Engineer: How does a small protein grip a surface where short nonpolar side chains lie among acidic residues and exposed backbone? That is the problem at this site on cobalamin adenosyltransferase from Alphaproteobacteria.

The target sequence is: MQQDTGWQGDLPARAVQAALEAAIGEATNCDARIVVIIVDRAGLVVGMLRMPGAFLASNDYAQYKAWTAASFFMSTTEFGEFLFEQSEGVRTGLLDHPKVTALGGGVPIKVDGVVVGAIGVSGASNAIDIACAEAARQACLSGLTSD

The starting design, an 86-residue minibinder, is: SEEKKLKNKVAFLKGELKEAFERIEKRGKKKGESKEEIKKRMERFFKRLMGVYEEDVETEEQKEFFKRLKKVLKKFSKKLIKKLLN

Predicted complex (target, then binder):
């Protein structure tokens, strides 16, 4: 029996599955081949799907996008804007980390203002990766409310 | 400048929207979808793309920049949908 402590931070399997399916659906609608990765609040992979034909490098970049969004509590699109506003030393220091990326397609999953995980998509253009990640986020959030 | 930053981002996103909408249109036609179904997929794609930008907006400066960006891209999106599905 769970204590009355509020949100526990777990992503249920059904929400992860719904997010993966939604990302693939949007990619399919765009005739694109992607990798989608979902991480928990610790940055550990809890779901992954690679469409046949997606670039090998997309495996890494989807993971980096998810990890970055989870770590900095913002989309990788916003993270890129944040970096642009920083001094060169801060910008290069942050980007030296092997898992940090400012490439679009990473989004945090937030429940009541708390980041509980993130989604990363790679394999298509900036806009397609972003739209796929957003589709996955919306589906994931819907799955959380259907307990 | 702020105006140059807006114009550059608009130009970049117009190109990406055009590519995505053309892909949606071609696949939808190949699958036998109606023009109305294809239009809905394009509109949903646009909403999802703008949703990521909107989620990140916090300051009044960012709100104004996003408002201007979305206005230009929404107008472009509507014209492009009409062009592709006519």
């Amino acid at each position: 029996m769970q204590q009355d402590t509020g949100w526990q931070g777990d992503l249920p399997a059904r929400a992860v599955q719904a997010a993966l399916e939604a990302a693939i659906g949007e990619a399919t609608n765009c005739d694109a081949r992607i990798v989608v990765i979902i991480v928990d609040r610790a940055g550990l992979v809890v779901g992954m799907l690679r469409m046949p034909g997606a670039f090998l490098a997309s495996n890494d970049y989807a993971q980096y996008k998810a990890w970055t969004a989870a770590s900095f509590f913002m989309s990788t699109t916003e993270f890129g804007e944040f970096l642009f506003e920083q001094s060169e030393g801060v910008r290069t220091g942050l980007l030296d980390h092997p898992k940090v990326t400012a490439l679009g397609g990473g989004v945090p999953i937030k429940v009541d203002g708390v980041v509980v995980g993130a989604i990363g998509v790679s394999g298509a253009s900036n806009a397609i990766d972003i739209a796929c990640a957003e589709a996955a986020r919306q589906a994931c959030l819907s799955g959380l409310t259907s307990d | 400048s702020e105006e140059k930053k807006l114009k550059n981002k608009v130009a970049f996103l117009k190109g990406e929207l055009k590519e995505a909408f053309e892909r949606i249109e071609k696949r939808g036609k190949k699958k036998g979808e109606s023009k109305e179904e294809i239009k809905k997929r394009m509109e949903r794609f646009f909403k999802r793309l703008m949703g990521v930008y909107e989620e990140d907006v916090e300051t009044e400066e960012q709100k104004e920049f996003f408002k201007r960006l979305k206005k230009v891209l929404k107008k472009f999106s509507k014209k492009l949908i009409k062009k592709l599905l006519n």

Analyst: It lays its first two helices across the site, mixing nonpolar packing with hydrogen bonds and salt bridges. The structures and all effects on binding are computed rather than measured, with each verdict resting on how a predictive model judges the interface.

Engineer: What happens with R27Y in the binder's first helix and Y53E in its second?

Analyst: Together they are expected to hurt badly, so the start remains the working design. Binder R27 hydrogen-bonds to the backbone of target T28 and lies against T28, N29 and D31. Tyrosine keeps only the packing on T28 and N29. Binder Y53 rests on target T77, whereas glutamate pairs with target R137 but sits near the like charge of E134. Binder K5 also loses its salt bridge to target E81, and binder F12 and E16 lose contacts with target N126. The blame could lie with either mutation.

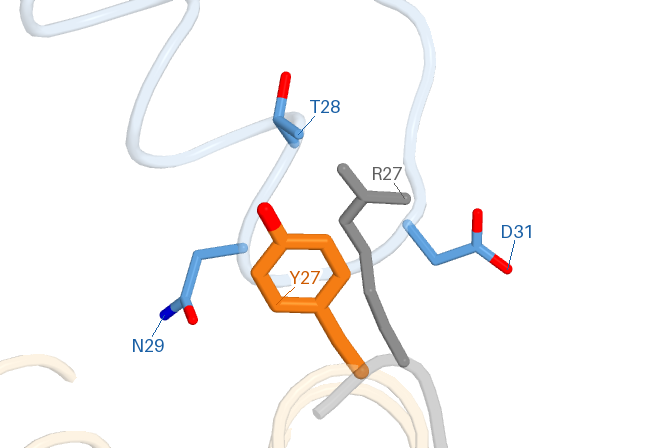
R27Y is shown by target T28, N29 and D31, with the old side chain gray, the new one orange and target residues blue. Each close-up shows one of several predicted models, with close polar atoms joined by dashes; the description keeps to bonds found in a majority of the models.

Engineer: What about R27H, with Q62R in the third helix?

Analyst: This pair is expected to help, and both mutations enter the working design. Histidine preserves the hydrogen bond to the target's T28 backbone and the packing on T28 and N29, though it lets go of D31. Binder Q62 only grazes target E78, while arginine lies against it and forms salt bridges with E78 and E85. Nearby, binder E55 gains contact with target R137 and binder D56 with target S75, as binder V52 leaves target E134. A positive charge beside those acids is a plausible source of the gain, but neither mutation is tested alone.

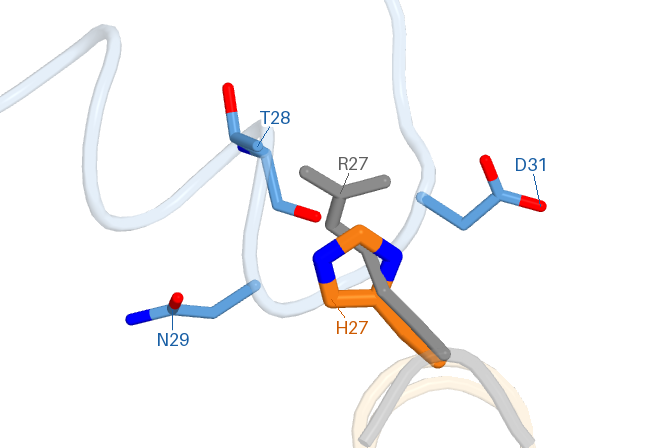
R27H appears beside target T28, N29 and D31.

Engineer: How does F12Y in the first helix fare?

Analyst: It is expected to make little difference, and F12 stays. Phenylalanine packs against target N126, and tyrosine hydrogen-bonds to it instead. Meanwhile, binder E16 loses its packing on N126 and its hydrogen bond to that side chain, so the variant may simply exchange one polar partner for another.

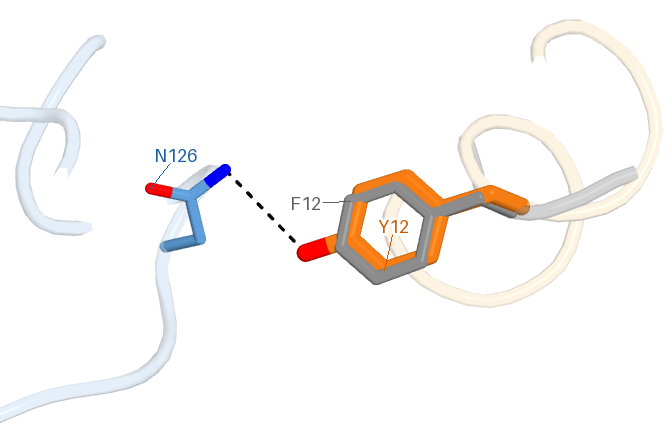
F12Y is drawn with target N126.

Engineer: And L80V in the third helix?

Analyst: No real change is expected. Neither leucine nor the smaller valine keeps a steady contact with the target, which fits that result. The working design retains L80.

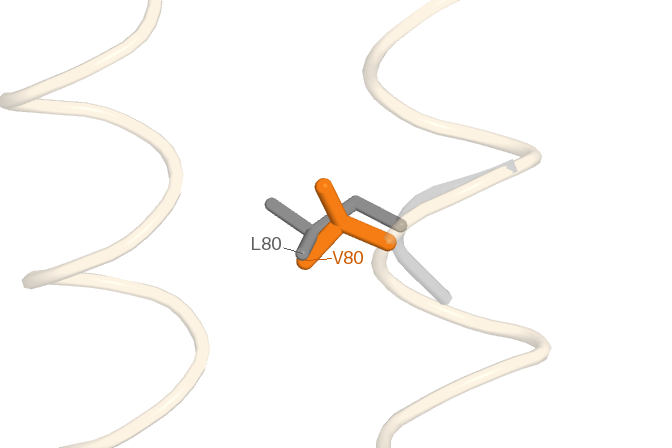
L80V is shown with no target residue near enough to draw.

Engineer: Suppose R48W in the second helix comes with D56V in the loop after it.

Analyst: That is expected to hurt severely, and both are left out. Binder R48 forms a salt bridge with target E26 and stretches over A131, E134 and A135. Binder D56 hydrogen-bonds to target S75 and pairs with K110. Neither replacement can supply those charges, which may matter, but the variant cannot be placed reliably on the target, so its contacts are unknown.

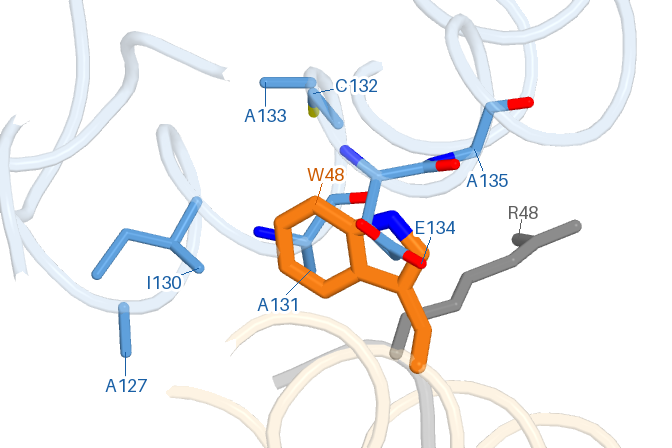
R48W is overlaid on the earlier design's pose near target A131, E134 and A135.

Engineer: What does E55R do in that loop?

Analyst: The expected effect is about neutral, so E55 remains. Glutamate lies against target R137. Arginine keeps that contact and adds a salt bridge to target E134, but brings its positive charge close to R137. With opposite charges side by side on the target, attraction and repulsion may cancel.

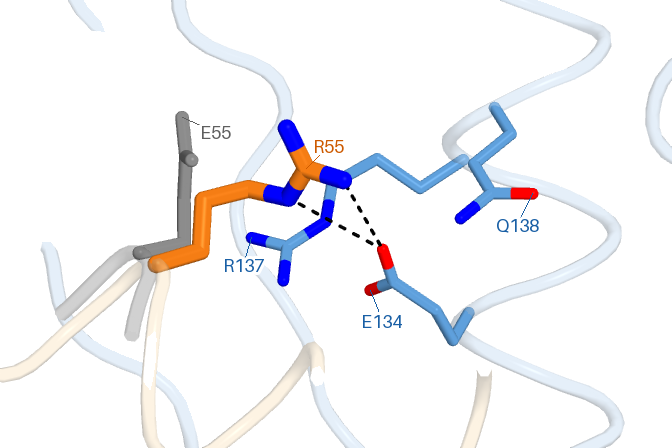
E55R is shown with target E134, R137 and Q138.

Engineer: And E58K, also in the loop?

Analyst: It is expected neither to help nor to hurt, and is not adopted. Binder E58 just brushes target E78, while lysine sits near the like charge of target K110. Neither seems to offer much grip.

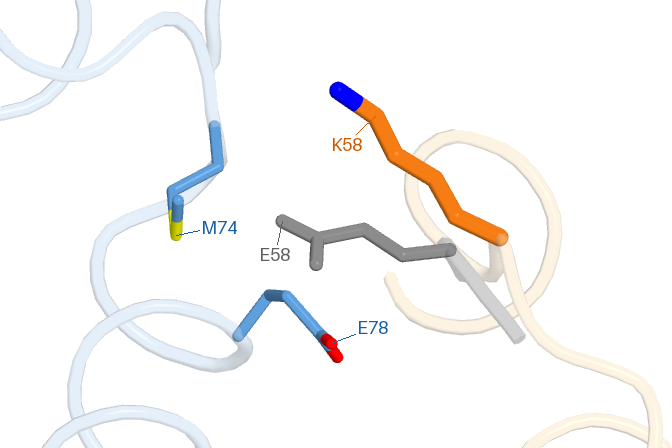
E58K appears near target M74 and E78.

Engineer: What comes of combining R48E and R62D?

Analyst: The combination is expected to hurt greatly, so both arginines stay. Binder R48 pairs with target E26, and binder R62 with target E78 and E85. Acids in their places would face acids, making repulsion a reasonable inference. The variant has no dependable modelled position, however, and each mutation's share is unclear.

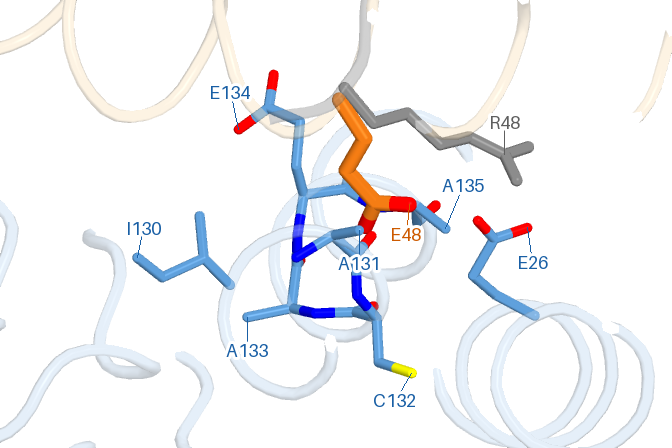
R48E is laid onto the earlier design's pose beside target E26, A131, E134 and A135.

Engineer: How about E16V in the first helix, along with D56L?

Analyst: These are expected to hurt heavily, and neither is kept. Binder E16 hydrogen-bonds to the backbone of target N126 and A127 and to the N126 side chain, while binder D56 engages target S75 and K110. Valine and leucine side chains cannot make such polar bonds. The prediction leaves the binder's placement uncertain, and this pair alone cannot show which loss matters more.

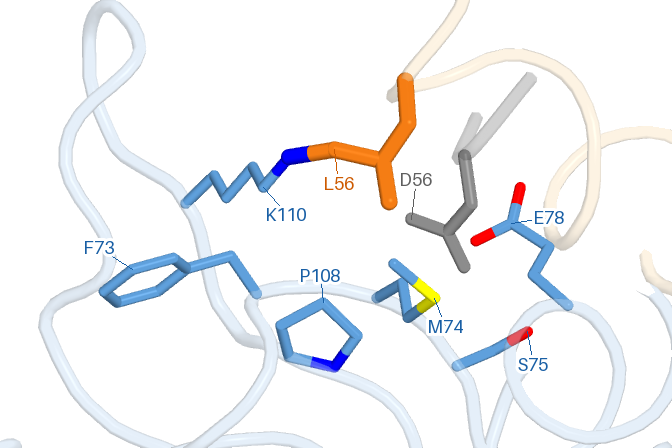
D56L is shown among target M74, S75, E78, P108 and K110.

Engineer: Take F45Y and R48E, both in the second helix.

Analyst: They are expected to hurt a great deal, leaving the working design unchanged. Binder F45 covers a nonpolar patch made of target C30, A127, I128 and A131. A hydroxyl could be costly to bury there, and R48E reverses the charge facing target E26. Both explanations are inferences from the old contacts, since no trustworthy arrangement emerges for the variant.

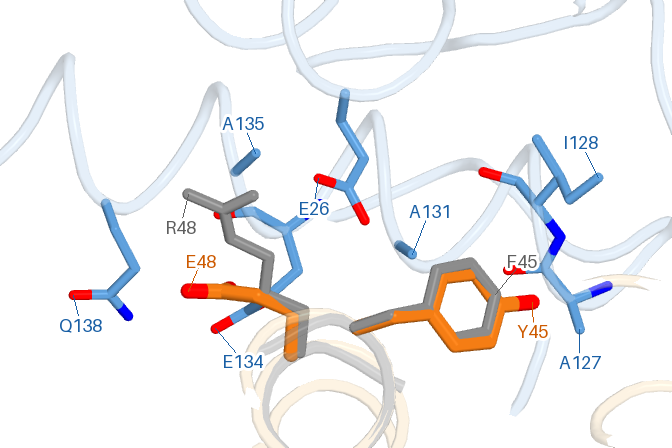
F45Y and R48E are overlaid on the earlier design's pose near target E26, A127, I128, A131 and E134.

Engineer: What is the verdict on G51I in the second helix?

Analyst: It is expected to help, and I51 joins the working design. Glycine scarcely reaches target E134, whereas isoleucine packs against it. Binder V52 gains contact with target V107 and E134, and binder Y53 gains a hydrogen bond to target N126. In exchange, binder R48 and E55 lose packing on target E26 and R137 respectively, and binder D56 loses its bond to the target's S75 backbone. Isoleucine probably fills spare room along the glutamate's carbon chain, and replacing glycine may also steady the helix.

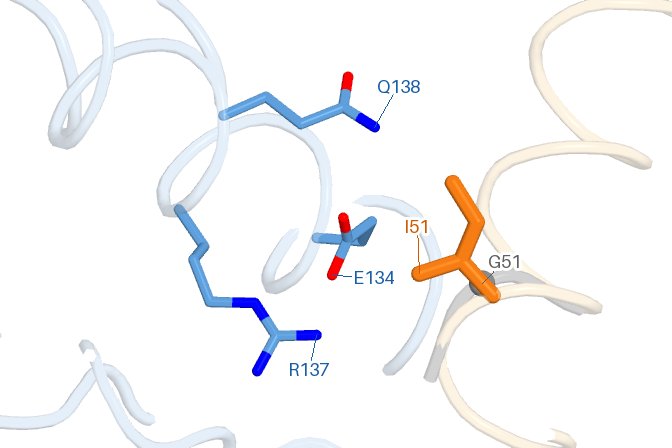
G51I is drawn beside target E134, R137 and Q138.

Engineer: Where do E16M and I24V, both in the first helix, lead?

Analyst: This variant is expected to hurt sharply and is set aside. Methionine still touches target A127 but makes none of the glutamate's hydrogen bonds to N126 and A127. Binder F12 and Y53 also lose contacts with target N126, and binder K5 its salt bridge to target E81. Valine, like I24, rests on target C30. That points toward E16M, without isolating it.

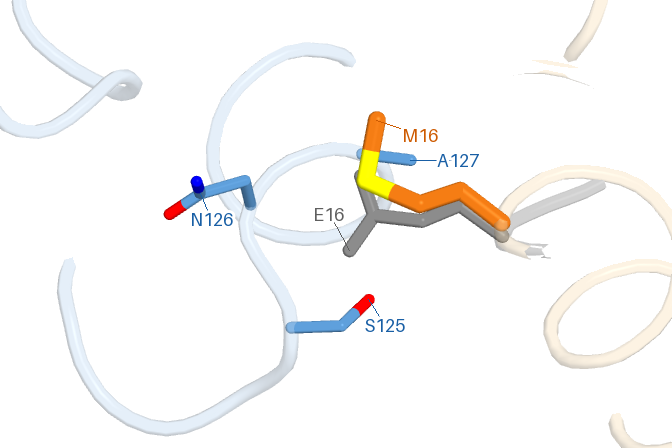
E16M appears with target S125, N126 and A127.

Engineer: What about D56N in the loop?

Analyst: Predicted binding is about the same, and D56 stays. Aspartate's salt bridge to target K110 gives way to asparagine packing on target E78, and binder R62 loses its bridge to E78. The negative charge at binder position 56 therefore looks dispensable, at least with a polar replacement of similar size.

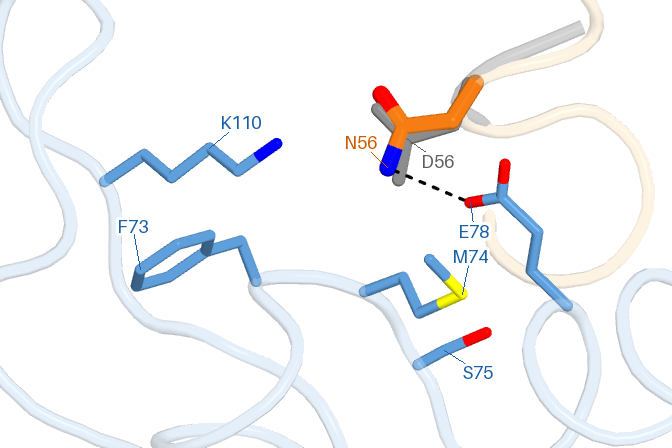
D56N is shown near target M74, S75, E78 and K110.

Engineer: And L49F in the second helix?

Analyst: That mutation is expected to hurt, so leucine is retained. Both side chains sit on target A127 and I130, but with phenylalanine, binder V52 loses contact with target V107 and binder K5 its salt bridge to target E81. The larger, rigid ring may nudge the binder away from a close fit.

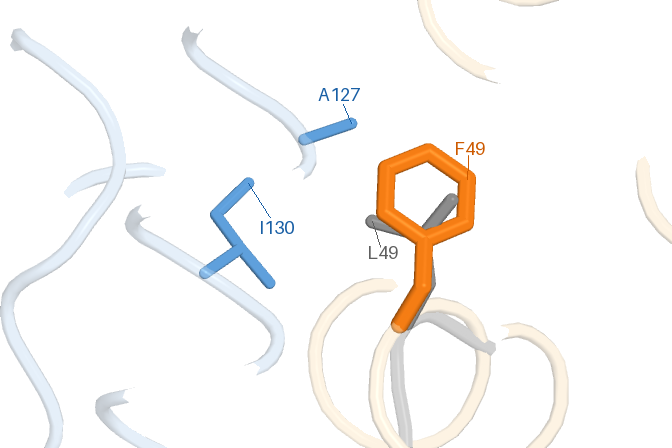
L49F is drawn against target A127 and I130.

Engineer: How do I24V and R48W do together?

Analyst: They are expected to hurt severely, and neither is carried forward. Binder I24 touches target C30, while binder R48 pairs with target E26 and lies along A131, E134 and A135. The variant's position is too uncertain to assign new contacts. Tryptophan lacks arginine's charge and flexibility, a plausible problem, but I24V could contribute too.

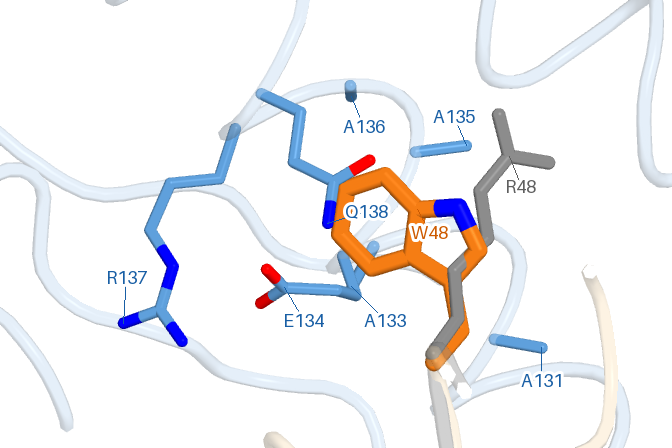
R48W is superimposed on the earlier design's pose by target A131, E134, A135 and Q138.

Engineer: What follows from R23L in the first helix?

Analyst: Leucine is expected to hurt here, and R23 stays. Both residues lie against target C30, but only arginine hydrogen-bonds to the backbone of target D31. Losing that bond is the likely cost.

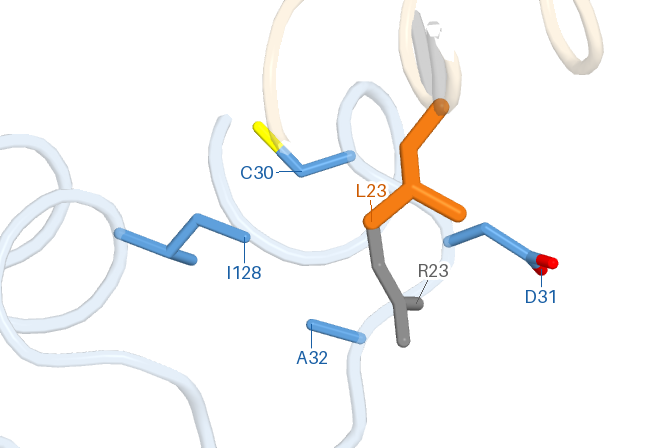
R23L appears beside target C30, D31, A32 and I128.

Engineer: And E16V by itself?

Analyst: Alone, it is expected to hurt greatly, so E16 is kept. Glutamate bonds to target N126 and A127 at the start of a helix, where exposed backbone NH groups typically welcome a carboxylate. Valine has nothing comparable to offer, and the variant finds no reliable placement. This isolates binder position 16 and suggests that its hydrogen bonds anchor the interface, consistent with the methionine variant.

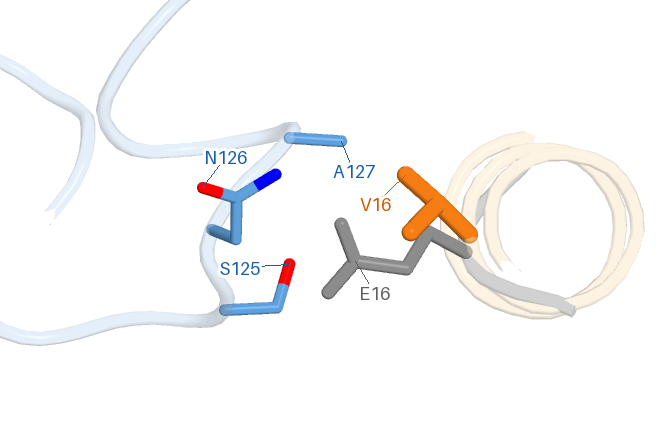
E16V is laid onto the earlier design's pose near target S125, N126 and A127.

Engineer: What if E16V is paired with R62K?

Analyst: The pair is expected to hurt badly and is dropped. Valine removes the group that bonds to target N126 and A127, while lysine keeps the charge that binder R62 presents to target E78 and E85. No credible bound arrangement shows whether lysine reaches them. Since E16V alone does comparable damage, this says little about R62K.

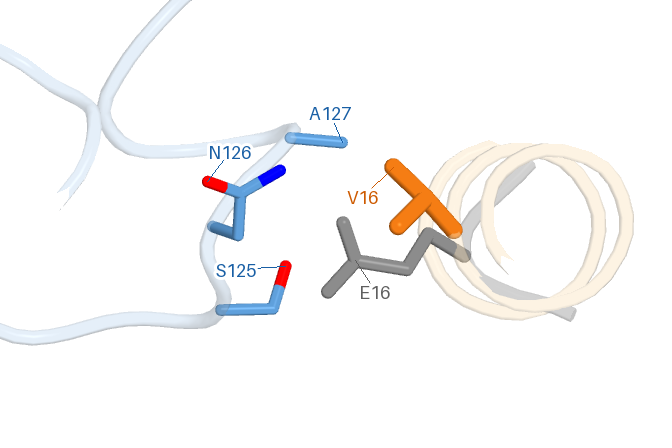
E16V from this variant is overlaid on the earlier design's pose with target S125, N126 and A127.

Engineer: How does K9D in the first helix turn out?

Analyst: Little change is expected, and K9 remains. Its salt bridge to target E81 becomes a close approach of like charges. However, binder K5, D56 and F66 gain packing on target F84, M74 and E81 respectively, which may compensate.

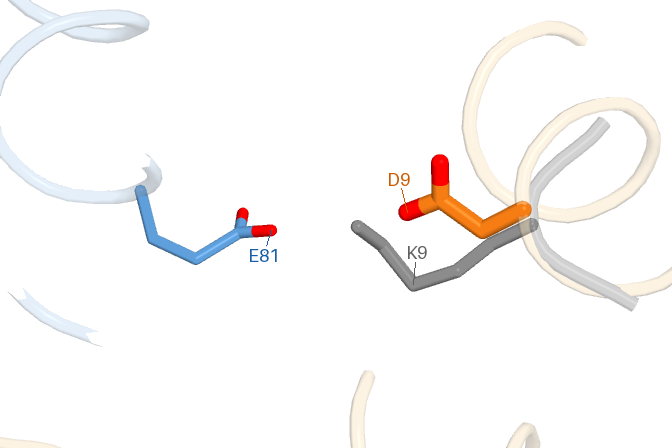
K9D is shown next to target E81.

Engineer: Which design comes out best overall?

Analyst: The one carrying R27H, G51I and Q62R. It is predicted to bind far better than the start, with a confidently modelled interface.

Its sequence is: SEEKKLKNKVAFLKGELKEAFERIEKHGKKKGESKEEIKKRMERFFKRLMIVYEEDVETEERKEFFKRLKKVLKKFSKKLIKKLLN

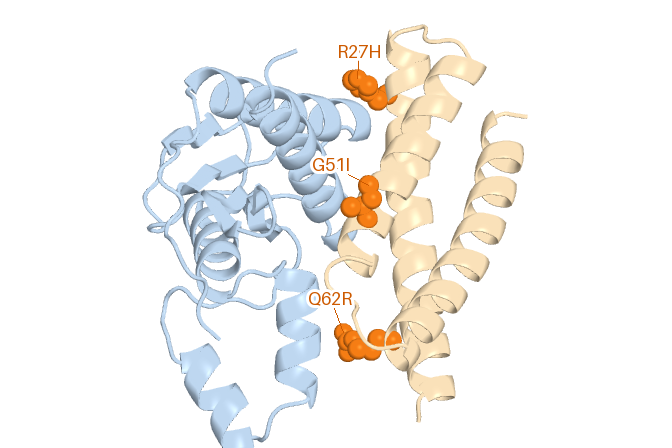
The whole final complex shows the target in pale blue and the binder in pale orange, with side chains that differ from the start as orange spheres.

Engineer: So what does this target want from a binder?

Analyst: Most clearly, the predictions favor glutamate at binder position 16, hydrogen-bonded to target N126 and A127. Beside it they favor nonpolar packing of the proper size: binder F45 covers the patch around target A127, leucine suits binder position 49 better than phenylalanine, and isoleucine at 51 reaches target E134. Binder R23 and H27 supply hydrogen bonds to the target backbone at D31 and T28.

They also favor positive charge facing the target's acids, with binder R48 at target E26 and binder R62 at target E78 and E85. The evidence for those arginines, as for H27 and F45, comes only from paired mutations. Binder positions 9, 12, 55, 56, 58 and 80 tolerate the single mutations tried. The predictions argue against nonpolar replacements at binder positions 16 and 23, an aromatic ring at 49 and, less certainly, tryptophan at 48 or acids at 48, 53 and 62.